# Editing a nanobody against a Bacillota multidrug transporter

Target sequence: MQERGFTEKDWKLFRSKIADWQETYMDRLNKEYIELLSGEENPSDKFWSLEERIKKDKKKTGVRAEMSRSNLIYNIISLMNEGAICFEDLEEFSDQLKETVRLFIGR

Starting nanobody: QVQLVESGGGLVQPGGSLRLSCAASGFPPGEFRKYLNGWFRQAPGQGLEAVAAIFGPGGPIYYADSVKGRFTISRDNSKNTLYLQMNSLRAEDTAVYYCAAIALFYDSSGKPRTYWGQGTLVTVSS

Computed backbone of the complex, before any changes:
């Protein structure tokens, strides 16, 4: 029998992991920005492309998350869609949370 | 007790529109919207796919990539009714569509926290 949702333990676990997940994700974004800046385009084109990328990326959950209990499942789905985490990063979370997340990833 | 009843399915041509409704009953006042309220679909021989969902009162809205820009989920809290407006329908949207209320917070009361409707068939065909 499958139960769905999340528990208070899941919320506490998310709070303990979110900063590290975001740091790892932003490290990857920074490497992408370095690659963009290292290209052969005009310096002004690279400058404005970087501004556009940061404008877009700062809205991602892997950069800035709304920290409320009611957003927990949504935040996890968003992080997965952005590639900031994968399902294996949810190993320590409850079966209830994992079963809910599976509805949105088709596994 | 708790019951979700879908309506609005049917046969429609490609490019057409349909509006699904899900009437929720048996929830205490104000409780339906505290759940994840979502639409899920299942095509013949396929697994269940999340289509769209509202994550609690005033919460964020999810759409599957395959339906973004074409489908709109909404909820009328005064009627405890969830809607799915489906525009620009395609053959691959053919499926049984289910309404669900999924608990966002699990407690130890032992009550069921996931409720499903019976489904409504949407067929997109010339």
């Amino acid at each position: 029998m499958q139960e769905r949702g999340f528990t208070e333990k899941d919320w506490k676990l998310f709070r303990s992991k979110i900063a590290d997940w975001q740091e790892t994700y932003m490290d990857r974004l920074n490497k992408e920005y370095i690659e963009l800046l290292s290209g052969e385009e005009n310096p002004s084109d690279k400058f404005w492309s970087l501004e556009e990328r940061i404008k877009k990326d700062k809205k991602k959950t892997g950069v800035r998350a709304e920290m409320s209990r009611s957003n927990l499942i949504y935040n996890i789905i968003s992080l997965m869609n952005e590639g900031a985490i994968c399902f294996e990063d949810l190993e320590e979370f409850s079966d209830q949370l994992k079963e809910t997340v599976r509805l949105f990833i088709g596994r | 007790q708790v019951q979700l009843v879908e309506s609005g399915g049917g046969l429609v041509q490609p490019g057409g529109s349909l509006r699904l409704s899900c009437a929720a009953s048996g929830f205490p006042p104000g409780e339906f919207r505290k759940y994840l309220n979502g639409w899920f679909r299942q095509a013949p021989g396929q697994g269940l796919e999340a289509v769209a969902a509202i994550f609690g009162p005033g919460g964020p809205i999810y759409y599957a990539d395959s339906v973004k820009g074409r489908f709109t989920i909404s909820r009328d809290n005064s009627k405890n009714t969830l809607y799915l407006q489906m525009n620009s329908l395609r053959a691959e949207d053919t499926a049984v569509y289910y309404c669900a209320a999924i608990a966002l917070f699990y407690d130890s009361s032992g009550k069921p926290r996931t409720y499903w409707g019976q489904g409504t068939l949407v067929t997109v065909s010339s």

The target is listed as a multidrug transporter from Bacillota, and this sequence may be one domain of it. At the largely helical site, the nanobody's CDR2 loop covers target Asn71, Ile73, Tyr74, Ile77 and Phe104. CDR1 and framework residues gather around target Leu103 and Phe104, while CDR3 runs beside target Glu3 to Thr7.

All structures and outcomes here come from computed predictions, not from measurements. Numbering is sequential along each chain, rather than by an antibody scheme. Every edit is made in the binder, and each design is compared with its parent, the best design so far.

## CDR2 and the target helices

Q: Binder Phe55 rests against target Ile73, Tyr74, Ile77 and Phe104, while Arg113 in CDR3 grazes target Arg4. Is a design with valine in place of Phe55 and glutamate in place of Arg113 a weaker or stronger partner?

A: Far weaker, the prediction suggests, so the parent stays. No reliable pose emerges. Valine is probably too small to cover this hydrophobic patch, although the charge reversal may also contribute.

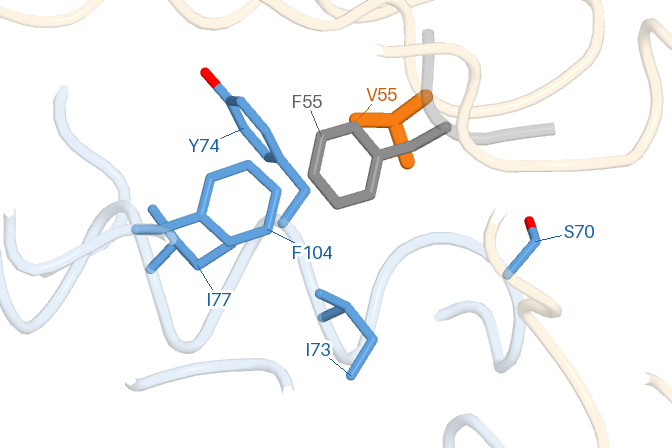
Valine (orange) in place of Phe55 (gray), with target Ile73, Tyr74, Ile77 and Phe104 (blue). In every panel, a dashed line is a polar contact in that particular model; the description keeps to bonds found in a majority of the models.

Q: Binder Ile61 brushes target Tyr74, and binder Tyr62 lies against target Ile77 and Phe104. Would leucine in place of Ile61 and glutamine in place of Tyr62 make the binder better?

A: Probably not; it looks far worse, and its placement is uncertain. Losing an aromatic ring against two hydrophobic residues seems the likelier cause, but the edits are not separated.

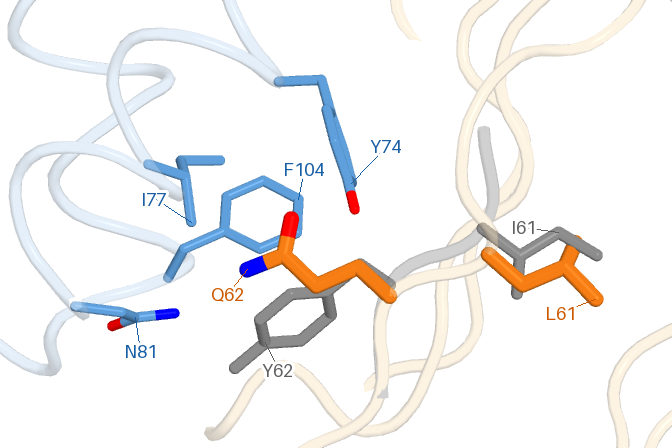
Leucine in place of Ile61 and glutamine in place of Tyr62, laid onto the parent's pose, with target Tyr74, Ile77 and Phe104.

## CDR1

Q: Binder Arg33 has no lasting contact with the target. Does glutamate in place of Arg33 leave affinity intact?

A: No, predicted affinity actually increases, and Glu33 is carried forward. It makes no lasting contact either, so contacts do not explain the gain. A longer-range charge effect is possible.

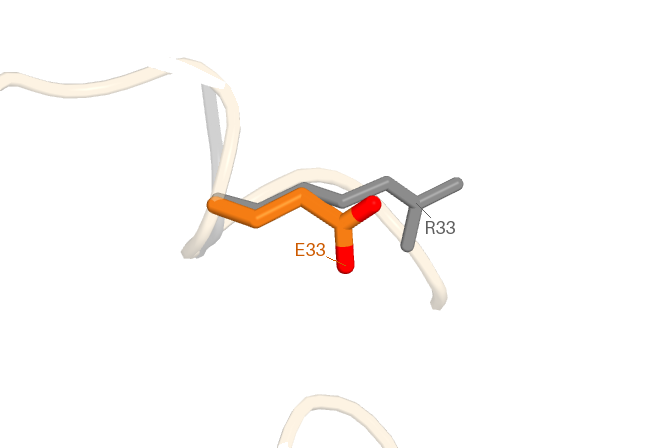
Glutamate in place of Arg33, with no target residue near enough to draw.

## CDR3, CDR2 and the target's N-terminal stretch

Q: Ala53 in CDR2 meets target Phe104, and Ala103 in CDR3 lightly touches target Arg4 and Gly5. What's the likely effect of valine in place of Ala53 and asparagine in place of Ala103?

A: Likely a loss in predicted binding, so neither is kept. Val53 still meets target Phe104, and Asn103 forms a backbone hydrogen bond with target Gly5. However, the binder shifts: its Ile102 leaves target Arg4, and its Tyr106 loses a backbone bond with target Phe6. Either larger side chain might cause the movement.

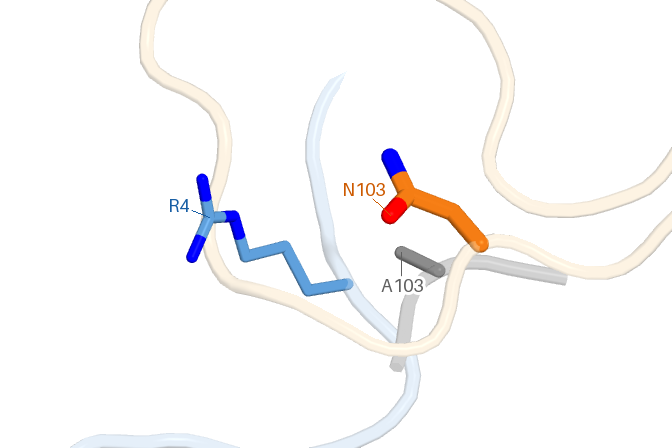
Asparagine in place of Ala103, with target Arg4.

Q: Binder Ala103 again skims target Arg4 and Gly5, while Lys111 in CDR3 has no consistent partner. Is a design with proline in place of Ala103 and glutamate in place of Lys111 weaker or stronger?

A: Stronger, by prediction, and it becomes the parent. Pro103 just reaches target Ile73, and the pose moves. Binder Tyr106 exchanges its backbone bond with target Phe6 for one to Thr7, while binder Ile102 and Phe105 leave target Arg4 and Phe6, respectively. Proline restricts the backbone and may favor this arrangement, though it is not tested alone.

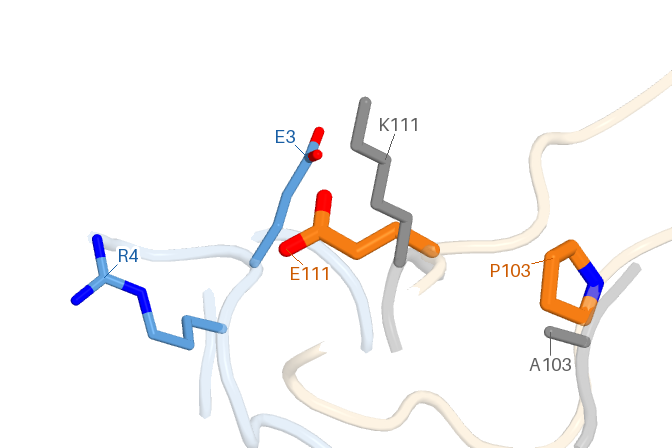
Proline in place of Ala103 and glutamate in place of Lys111, with target Glu3 and Arg4.

Q: The binder's new Glu111 also lacks a consistent partner. Would arginine in place of Glu111 make the binder better?

A: Probably, yes, and Arg111 joins Glu33 and Pro103 in the parent. It gains no persistent contact, so the reason is unclear. The result hints that the preceding gain does not depend on glutamate here.

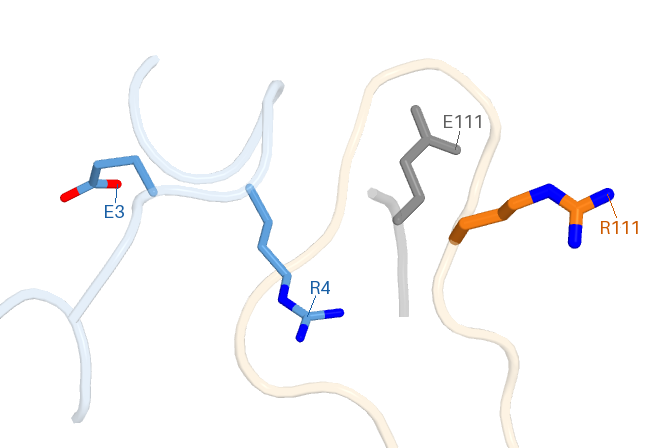
Arginine in place of Glu111, with target Glu3 and Arg4.

Q: Pro60 in CDR2 sits against target Asn71 and Tyr74. Binder Tyr106 contacts target Phe6, Thr7 and Gln96 and hydrogen-bonds with Thr7 and Asp10. Do leucine in place of Pro60 and alanine in place of Tyr106 leave affinity intact?

A: No, predicted affinity drops. Leu60 keeps proline's partners, but Ala106 only touches target Arg4 and bonds to the Phe6 backbone. As the pose changes, binder Phe105 trades target Ser70 for Phe6 and Glu8, and binder Ile102 leaves target Thr100. The missing tyrosine, whose ring and hydroxyl may anchor the loop, is the likelier cause.

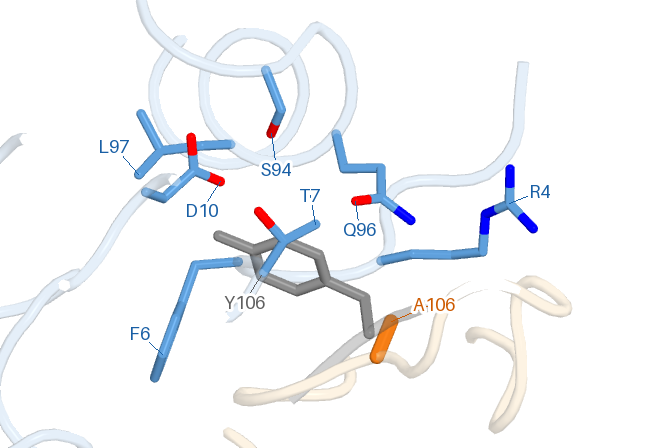
Alanine in place of Tyr106, with target Arg4, Phe6, Thr7, Asp10 and Gln96.

Q: Binder Leu104 leans on target Ile73. What's the likely effect of isoleucine in place of Leu104?

A: Likely a loss in modelled binding. Ile104 still reaches target Ile73, but the binder moves, its Ile102 losing target Thr100. Target Thr7 also loses its packing with binder Phe105 and one hydrogen bond with binder Tyr106. Branching closer to the backbone may disturb the loop's shape.

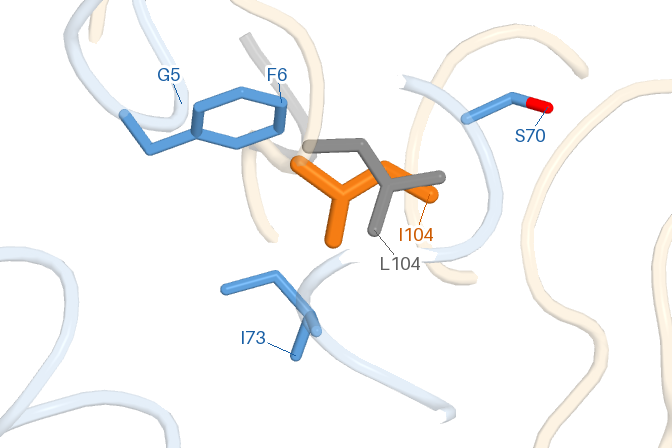
Isoleucine in place of Leu104, with target Phe6, Ser70 and Ile73.

Q: Binder Phe105 lies against target Thr7, Arg69 and Ser70. Is a design with glutamate in place of Phe105 a weaker or stronger partner?

A: Weaker, it appears from the prediction. Glu105 keeps only target Thr7 and forms no salt bridge with Arg69. Binder Tyr106 also loses its packing against target Thr7 and its bond to Asp10. A broad ring seems to suit this surface better than a complementary charge.

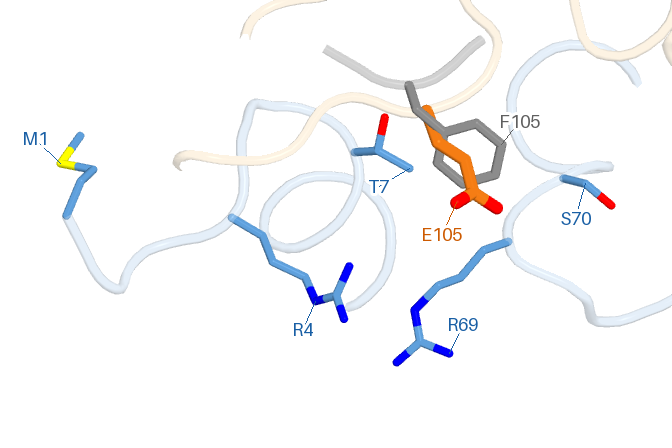
Glutamate in place of Phe105, with target Thr7, Arg69 and Ser70.

## Along the target helix from Arg69 to Asn81

Q: Binder Tyr62 covers target Ile77 and Phe104. Would arginine in place of Tyr62 make the binder better?

A: Probably not; it looks far worse. Arg62 contacts target Tyr74 and Ile77 and hydrogen-bonds to Ser78, but gives up Phe104. Binder Phe55 also loses target Ile73. The new polar bond apparently cannot repay the lost hydrophobic packing.

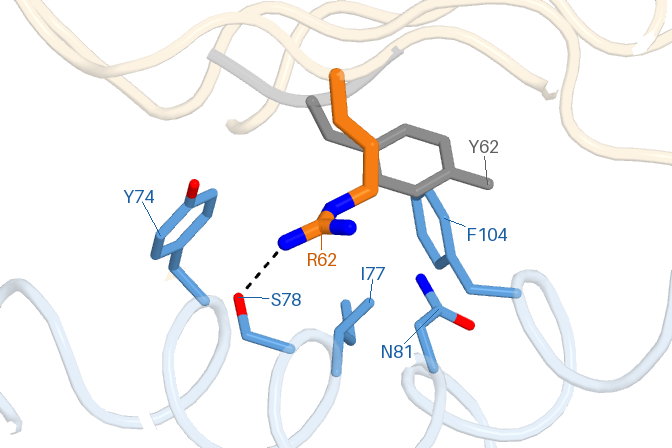
Arginine in place of Tyr62, with target Tyr74, Ile77, Ser78 and Phe104.

Q: The parent's Phe105 spans target Thr7, Arg69 and Ser70. Does arginine in place of Phe105 leave affinity intact?

A: No, computed affinity drops. Arg105 retains target Thr7 and forms a salt bridge with Glu8, but brings its positive charge near target Arg69. Repulsion and the missing ring may together outweigh the bridge.

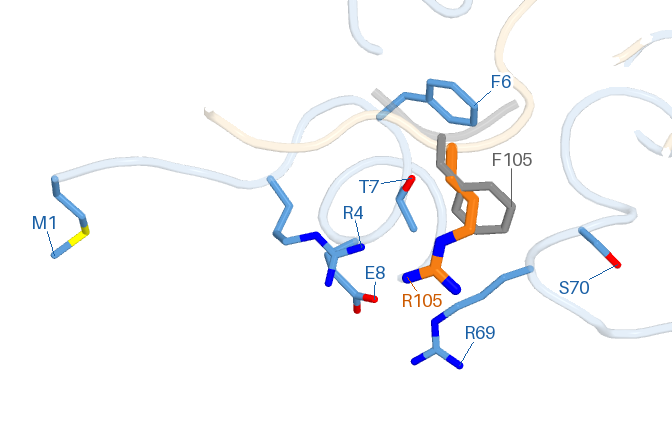
Arginine in place of Phe105, with target Thr7, Glu8, Arg69 and Ser70.

Q: Binder Leu104 touches target Ile73, and binder Phe105 touches target Thr7, Arg69 and Ser70. What's the likely effect of asparagine in place of Leu104 and histidine in place of Phe105?

A: A loss in binding is expected. In an altered pose, Asn104 hydrogen-bonds to the backbone of target Ser70, and His105 moves onto target Phe6. Binder Tyr106 loses its packing with target Phe6 and Thr7 and one bond to Thr7. The more polar pair probably seats the loop less well.

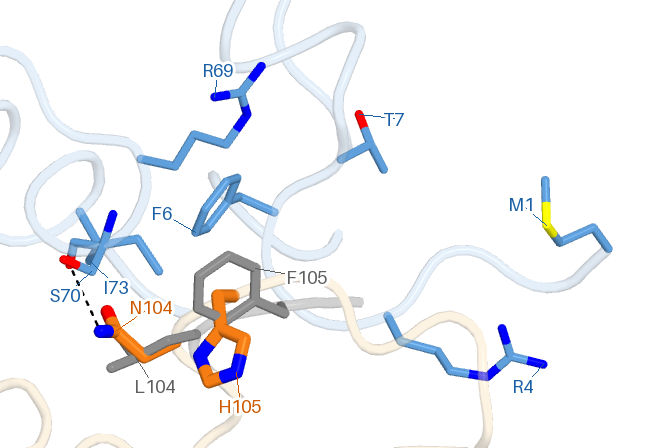
Asparagine in place of Leu104 and histidine in place of Phe105, with target Phe6, Thr7, Ser70 and Ile73.

Q: Tyrosine in place of Phe105 adds a hydroxyl to the ring that meets target Thr7, Arg69 and Ser70. Is this design a weaker or stronger partner?

A: Weaker, as modelled. Tyr105 contacts target Phe6 instead of those three residues. The hydroxyl may not fit where phenylalanine sits, which suggests that being aromatic is not enough.

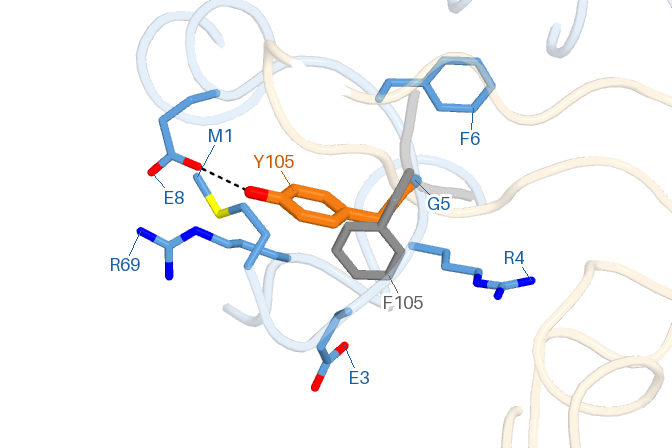
Tyrosine in place of Phe105, with target Phe6, Glu8 and Arg69.

## Across CDR3 and CDR2

Q: Binder Pro103 makes glancing contact with target Ile73. Would leucine in place of Pro103 make the binder better?

A: Probably not; it looks far worse. Leu103 merely brushes target Gly5, and binder Ile102, Phe105 and Tyr106 lose target Thr100, Ser70 and Asp10, respectively. Since proline itself touches so little, its value probably lies in positioning its neighbors.

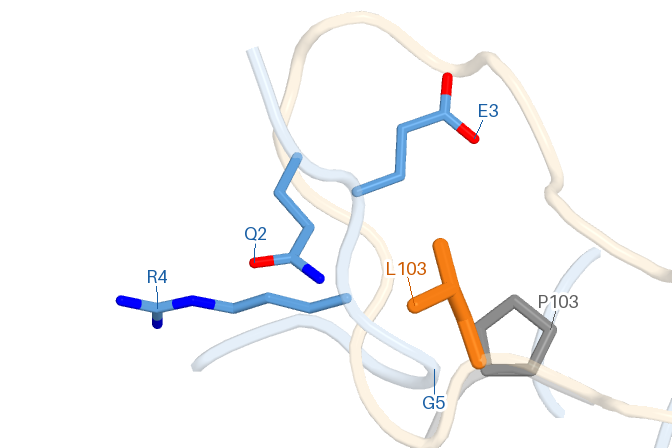
Leucine in place of Pro103, with target Arg4 and Gly5.

Q: Binder Tyr62 meets target Ile77 and Phe104, while binder Tyr106 engages target Phe6, Thr7, Asp10 and Gln96. Do phenylalanine in place of Tyr62 and aspartate in place of Tyr106 leave affinity intact?

A: No, predicted affinity drops. Phe62 keeps both partners, but Asp106 has only a backbone bond with target Phe6. The binder resettles: Pro103 meets target Arg4, Phe105 trades target Ser70 for Phe6 and Glu8, and binder Ile102 leaves target Thr100. The resemblance to the Ala106 design points to the loss of Tyr106, though neither design isolates it.

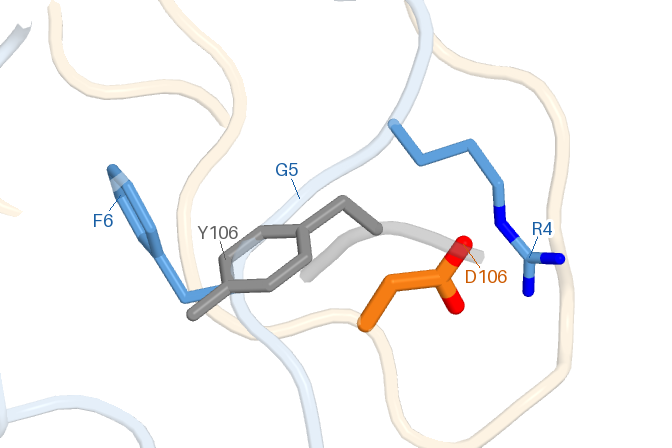
Aspartate in place of Tyr106, with the parent laid onto the new pose beside target Arg4, Gly5 and Phe6.

Q: Binder Phe55 spans target Ile73, Tyr74, Ile77 and Phe104. What's the likely effect of leucine in place of Phe55?

A: Likely a large loss in predicted binding. Leu55 retains only target Tyr74, and binder Tyr106 loses its bond to target Asp10. Consistent with the Val55 design, a smaller aliphatic side chain seems unable to cover this patch.

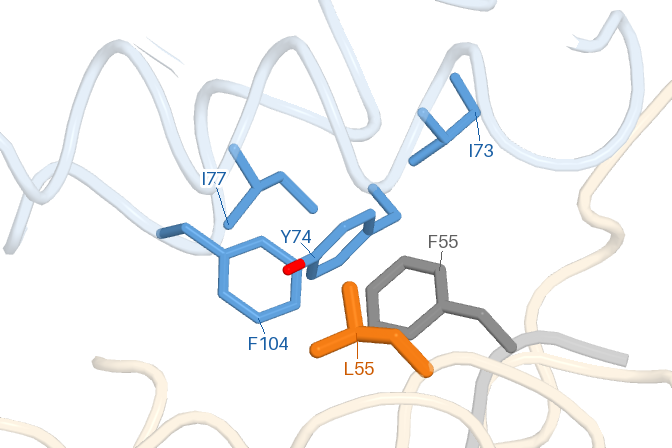
Leucine in place of Phe55, with target Ile73, Tyr74, Ile77 and Phe104.

## The whole interface

The best design has glutamate in place of Arg33, proline in place of Ala103 and arginine in place of Lys111. It is predicted to be far better than the start, with a confidently modelled interface.

Final sequence: QVQLVESGGGLVQPGGSLRLSCAASGFPPGEFEKYLNGWFRQAPGQGLEAVAAIFGPGGPIYYADSVKGRFTISRDNSKNTLYLQMNSLRAEDTAVYYCAAIPLFYDSSGRPRTYWGQGTLVTVSS

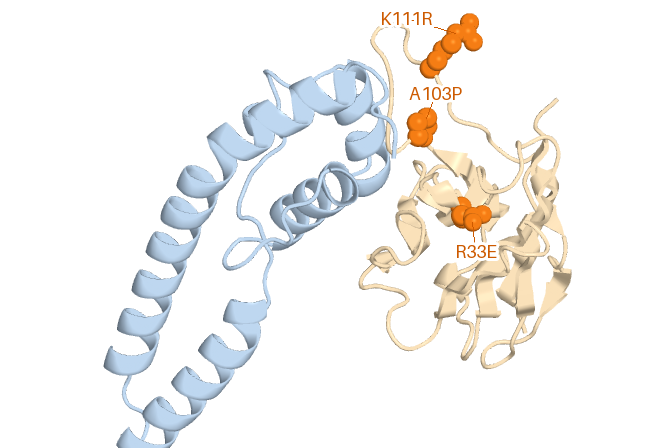
The final complex, with the target pale blue, the binder pale orange and the changed side chains as orange spheres.

The predictions favor aromatic cover for target Ile73, Tyr74, Ile77 and Phe104, supplied by binder Phe55 and Tyr62. Binder Leu36, Phe40, Ala50, Ala53 and Trp116 complete the packing around target Leu103 and Phe104.

In CDR3, they favor proline at 103, apparently for loop shape, and leucine at 104 against target Ile73. They prefer phenylalanine at 105 against target Thr7, Arg69 and Ser70, and probably tyrosine at 106 for both packing and hydrogen bonds. Binder Glu33 and Arg111 help for reasons the contacts do not reveal.

The predictions argue against shrinking Phe55, replacing the rings at 62, 105 or 106 with polar or charged side chains, and trading established packing for a single hydrogen bond or salt bridge. Even close substitutes, such as isoleucine at 104 or tyrosine at 105, fare worse.